Minibinder designs against a DUF2314 domain-containing protein from Candidatus Magasanikbacteria

Target sequence: MSIPSFQNDHFELNDGEAIHQESPTTFYMPPIEARKNLKAGDLVKLIFRMKEKSSDEISVERMWVIVDRKEGEEYVGKLDNDPVGDVYLKAGDEVRFEPRHVIQIDKK

Starting binder sequence: VEEYRQRVKSILLYQGVTRGNVDEAQVFWREARAAHRAHKGQMTDAEAEEFRDDLNDLSLKIRRVLAQ

All structures and outcomes here are computed predictions, not measurements.

Design 1. W29K+R37H+R52Y+R64F alters binder helices 2 and 3. W29 rests on target D82, R37 hydrogen-bonds to the backbone of target V84 and G85, R52 bonds to the backbone of target V60, and R64 pairs with target D80. Under this variant, the predicted interaction is strongly disfavoured. No reliable complex emerges. Losing three arginines beside an acid-rich surface is a plausible cause, but their effects cannot be separated.

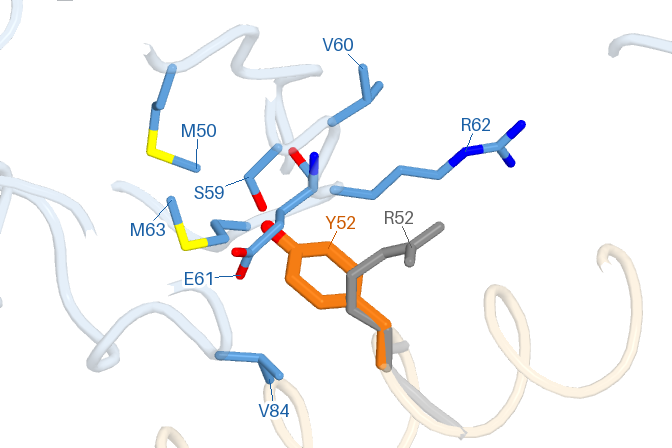
R52Y overlaid on the earlier pose near target V60, E61 and V84, with the old side chain gray, the new one orange and target residues blue. These views use one predicted model apiece and draw its polar contacts as dashes; the text counts only contacts that most of the models share.

Design 2. L60H replaces a helix 3 leucine lying against target L43, W64 and D80. With this substitution, binding is predicted to improve. Histidine keeps that packing and adds hydrogen bonds to the side chain and backbone of D80, although binder E49 loses its salt bridge to target R62 and binder R63 its backbone bond to D80. A polar ring probably suits this partly greasy, partly charged spot. This becomes the working design.

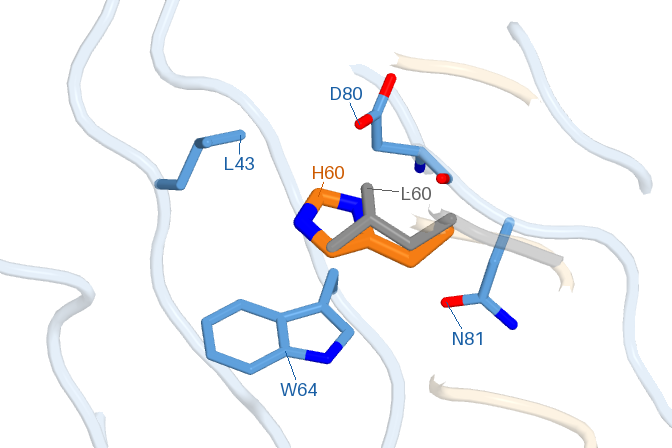
L60H beside target L43, W64, D80 and N81.

Design 3. L55Y+N56D+R63Q+R64E falls entirely in helix 3. L55 touches target V84, N56 hydrogen-bonds to target E61 and N81, and both arginines pair with target D80. The prediction is a large impairment, without a dependable pose. The likely problem is charge: new carboxylates would face E61 and D80 just as the partners of D80 disappear.

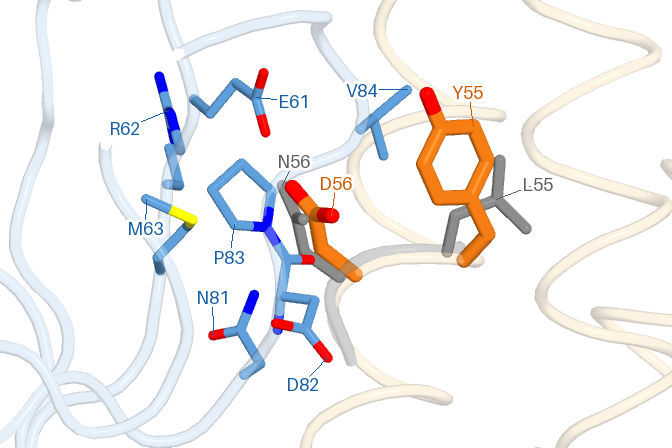
N56D and L55Y overlaid on the earlier pose near target E61, N81 and V84.

Design 4. Q15P+H36Y+H60L+L66R changes H36, which touches target V84, and H60, which bonds to target D80. Q15 and L66 have no lasting target contact. This variant is expected to bind about as well as the working design and is not adopted. Y36 still meets V84, while L60 packs without the hydrogen bonds. Salt bridges from binder K40 to target E52 and binder E49 to target R62 appear and may compensate, so histidine at 60 looks helpful but not indispensable.

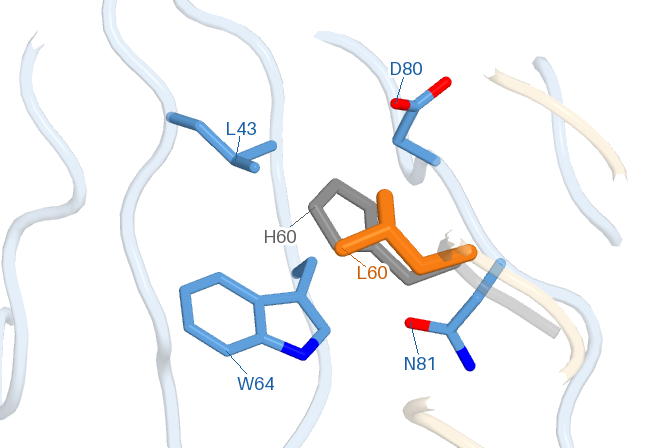
H60L among target L43, W64, D80 and N81.

Design 5. K40R replaces a helix 2 lysine that only grazes target E52 and E57. Relative to the working design, predicted binding is equivalent. Arginine makes no persistent contact, so the swap presumably preserves charge while disturbing little. K40 stays.

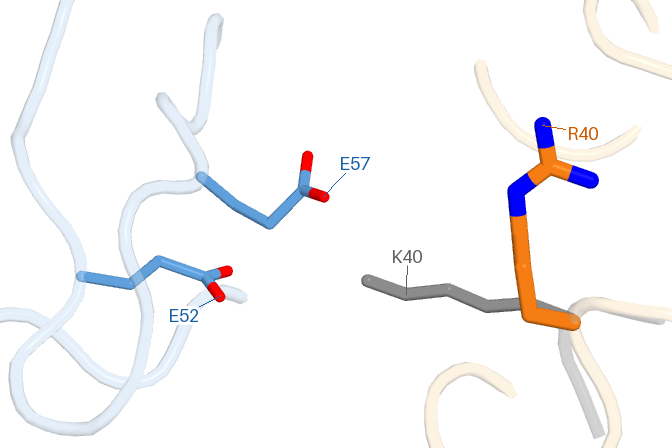
K40R near target E52 and E57.

Design 6. R37F+D57N+S59G+R64H removes binder side chains that bond to the target backbone at V84 and G85 (R37), to target K45 and W64 (D57), to the target D82 backbone (S59) and to target D80 (R64). The modelled interaction is disfavoured. N57 still bonds to K45 and W64, but F37 merely leans on G85 and D86, while G59 and H64 contribute little contact. Binder W29 also leaves D82. A weaker grip on the target loop from D80 to D86 may explain the decline.

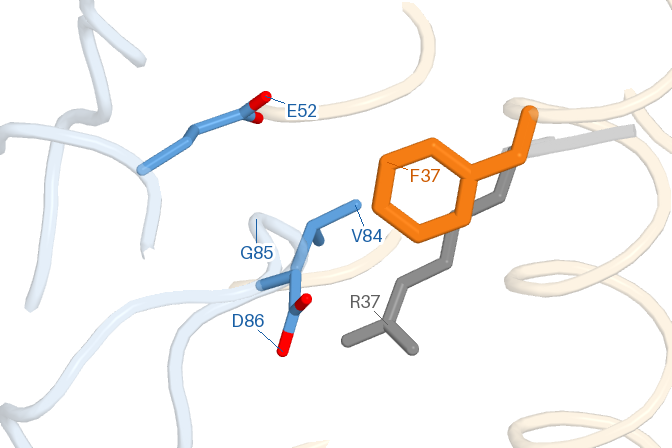
R37F beside target V84, G85 and D86.

Design 7. R33L+R37Y+R52L+R63N replaces binder arginines that hydrogen-bond to the target backbone at P83 (R33), V84 and G85 (R37), and V60 (R52), along with R63, which pairs with target D80. With these substitutions, binding is predicted to weaken greatly. L33, Y37 and L52 all touch V84, and Y37 and N63 make backbone bonds to V84 and D80 respectively. However, the R63 salt bridge is gone, and binder W29, H36 and L55 lose their packing. Hydrophobic contact with V84 apparently cannot replace this set of long, charged hydrogen-bond donors.

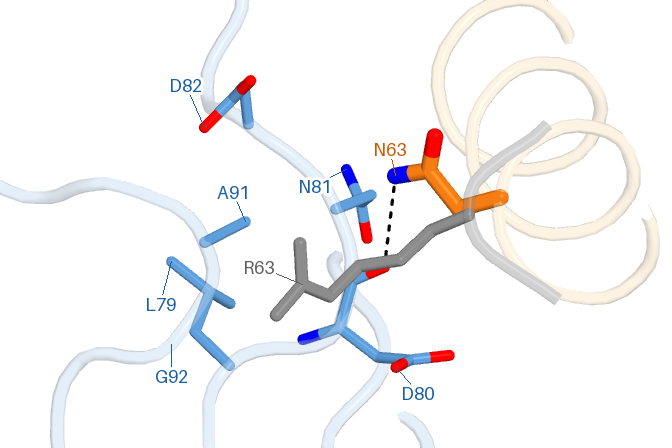
R63N near target D80, A91 and G92.

Design 8. S10R+A25I+E50D+K61I spans all three binder helices, at positions without sustained target contact. The computed result is a probable improvement. The new residues also stay clear of the target, and binder R64 loses its contact with target L43, so contacts do not explain the gain. An effect on the binder's own fold is possible. All four substitutions enter the working design.

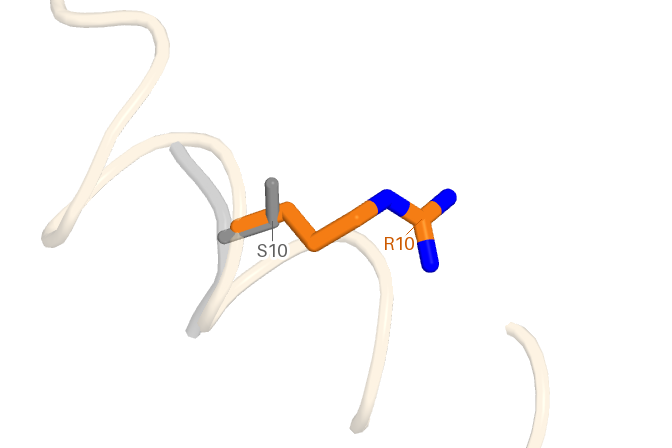
S10R, with no target residue close enough to draw.

Design 9. R52Q+L55A+N56G+D57I changes the middle of helix 3. R52 and N56 bond to the target strand from V60 to R62, L55 touches target V84, and D57 bonds to target K45 and W64. This variant is expected to bind far worse, and its placement is uncertain. Shortening R52 and deleting the N56 side chain probably strip away the bonds to the strand, and glycine may also loosen the helix.

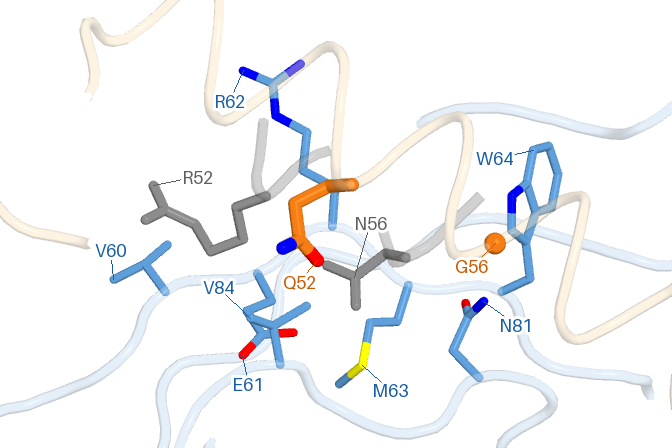
N56G and R52Q near target V60, E61, R62 and N81.

Design 10. R33F+E49N+D53Q+R64K alters binder R33, which meets target P83 and V84, and R64, which pairs with target D80. Binder E49 and D53 only brush target R62. Against the working design, the prediction is much worse, with no trustworthy pose. Phenylalanine cannot supply the bond from R33 to the P83 backbone, and neutralising both acids may weaken attraction to R62, but neither explanation is isolated.

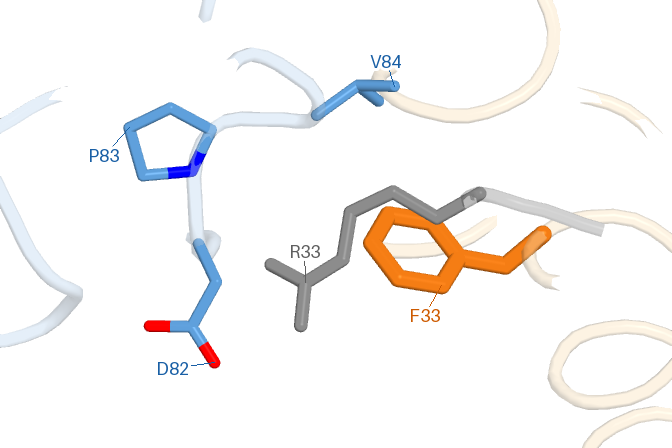
R33F beside target D82, P83 and V84.

Design 11. K40R+S59G combines a position currently free of steady contact with binder S59, which touches target N81 and bonds to the target D82 backbone. The predicted interaction is disfavoured. Neither new residue engages the target. Binder W29 leaves D82 and binder R37 loses its backbone bonds, although new bonds form from binder R33 to D82 and binder H60 to target D106. Since K40R alone was neutral in an earlier background, S59G is the likelier cause, and design 6 also lost the W29 contact with glycine here.

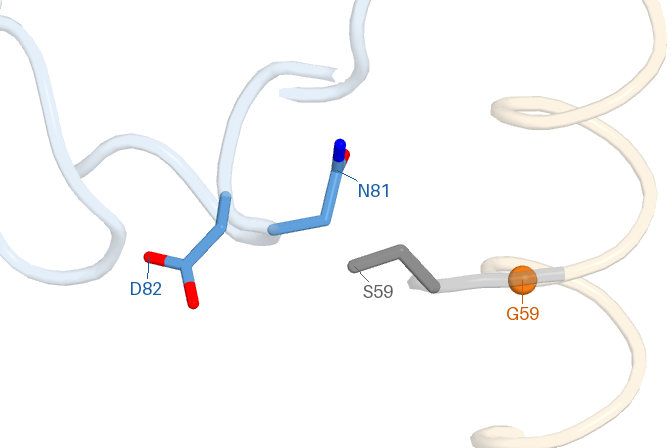
S59G beside target N81 and D82.

Design 12. L55N+D57Y replaces the helix 3 leucine on target V84 and the aspartate bonded to target K45 and W64. If both are introduced, binding is predicted to improve. N55 still touches V84, Y57 packs against W64, and binder N56 gains packing on target N81. Binder R33 and H60 each give up a bond to the target backbone. Aromatic contact with W64 may outweigh the lost salt bridge to K45, though neither substitution is tested alone. Both join the working design.

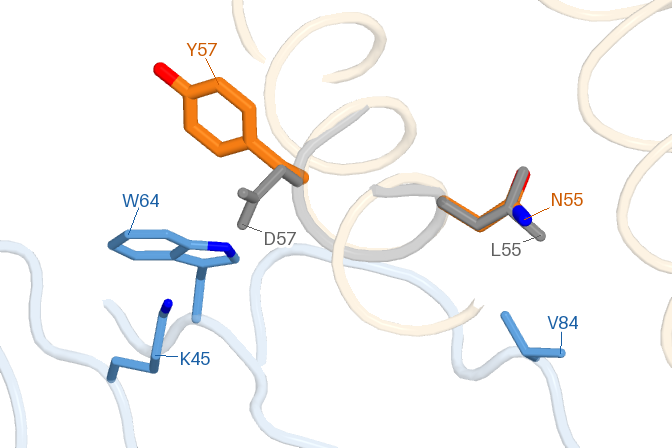
D57Y and L55N with target K45, W64 and V84.

Design 13. H39N+K40R changes neighbours in helix 2. H39 has no regular target contact, while K40 now forms salt bridges with target E52 and E57. The computed result is a severe impairment, with no reliable complex. K40R was harmless in design 5, when the lysine was hardly engaged. Either lysine's geometry now matters or H39 supports the binder indirectly, and this pair cannot distinguish the two.

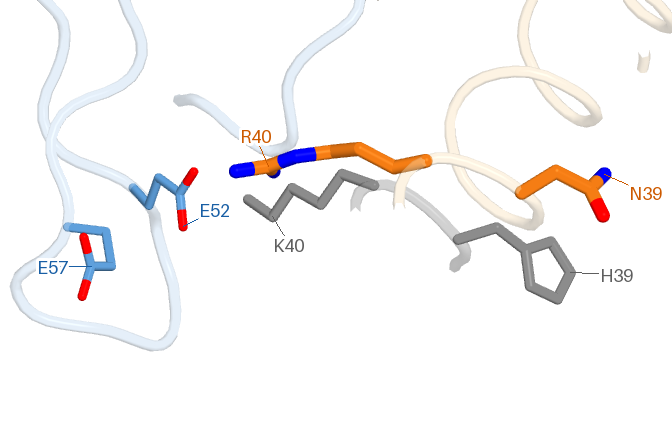
K40R and H39N near target E52 and E57.

Design 14. N56W+H60L replaces binder N56, which bonds to target E61, N81 and the R62 backbone, and binder H60, which bonds to target D80. This variant is expected to bind much worse and finds no dependable pose. Leucine at 60 is compatible with docking in the starting binder and design 4, so suspicion falls on tryptophan, which is probably too bulky for the polar site around N56.

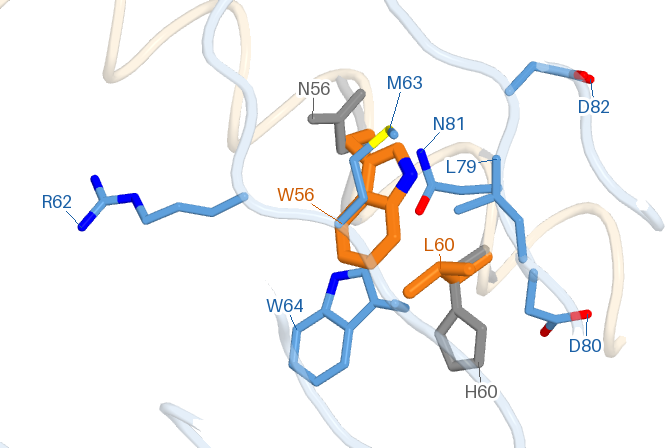
N56W and H60L overlaid on the earlier pose near target R62, W64, D80 and N81.

Design 15. K40F+E49K+D53R+N56D alters binder K40, paired with target E52 and E57, binder E49 and D53, which respectively pair with and graze target R62, and binder N56, bonded to target E61 and N81. The predicted outcome is far worse than the working design, and docking is unresolved. Charge mismatch is a likely reason: two basic residues would face R62, an acid would face E61, and phenylalanine offers the other glutamates no charged partner.

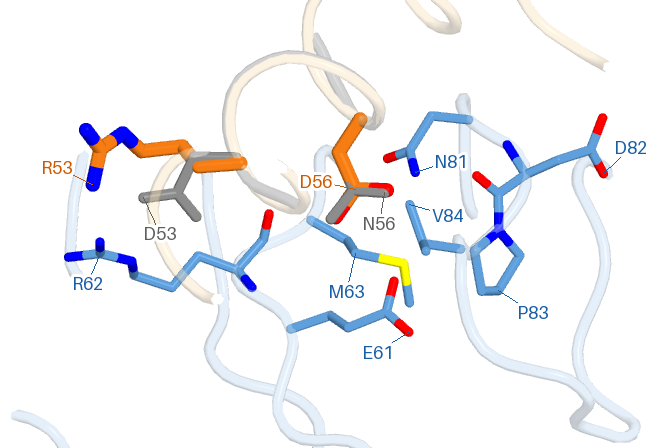
N56D and D53R overlaid on the earlier pose near target E61, R62 and N81.

Design 16. R30D reverses a helix 2 charge at a position without stable target contact. The modelled interaction is disfavoured. D30 makes no contact either. Binder R33 gains backbone bonds to target P83 and V84, while binder N55 slips off V84. These shifts do not clearly explain the result, though a more negative binder may be less attracted to the acidic loop.

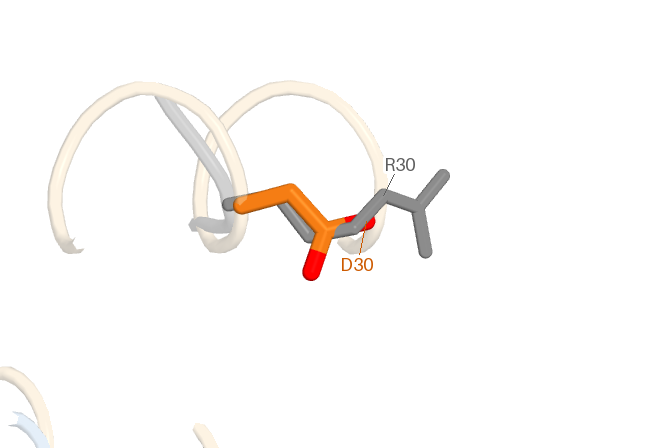
R30D, with no target residue near enough to show.

The best overall is design 12, which carries S10R+A25I+E50D+L55N+D57Y+L60H+K61I. It has a confidently modelled interface and is predicted to bind far better than the starting binder.

Final binder sequence: VEEYRQRVKRILLYQGVTRGNVDEIQVFWREARAAHRAHKGQMTDAEAEDFRDDNNYLSHIIRRVLAQ

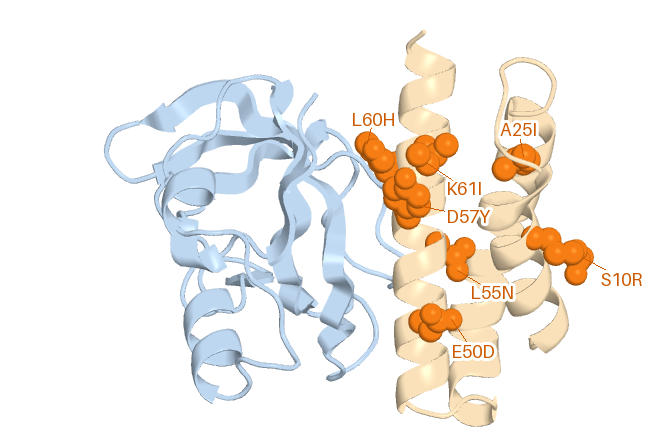
The final complex, with the target pale blue, the binder pale orange and side chains that differ from the start as orange spheres.

The predictions favour a binder that holds the target's D80 to D86 loop and the neighbouring strand with hydrogen bonds and matched charges. On the binder, that means arginines at 63 and 64 for target D80, arginines at 37 and 52 for the target backbone, and small polar side chains at N56 and S59. Binder W29 rests on target D82, and binder R33, H36 and N55 surround target V84. Around target W64, histidine at binder 60 is favoured, as is tyrosine at 57 when combined with N55. Binder K40 and E49 supply complementary charges for target E52 and E57 and for target R62, respectively.

The predictions discourage replacing several interface arginines, making binder position 56 acidic, bulky or glycine, placing glycine at 59, putting positive charge opposite target R62, and introducing aspartate at binder 30. Most of this evidence comes from grouped substitutions, with only L60H, K40R and R30D tested alone. Positions away from the interface also deserve attention, since they shift predicted binding in both directions.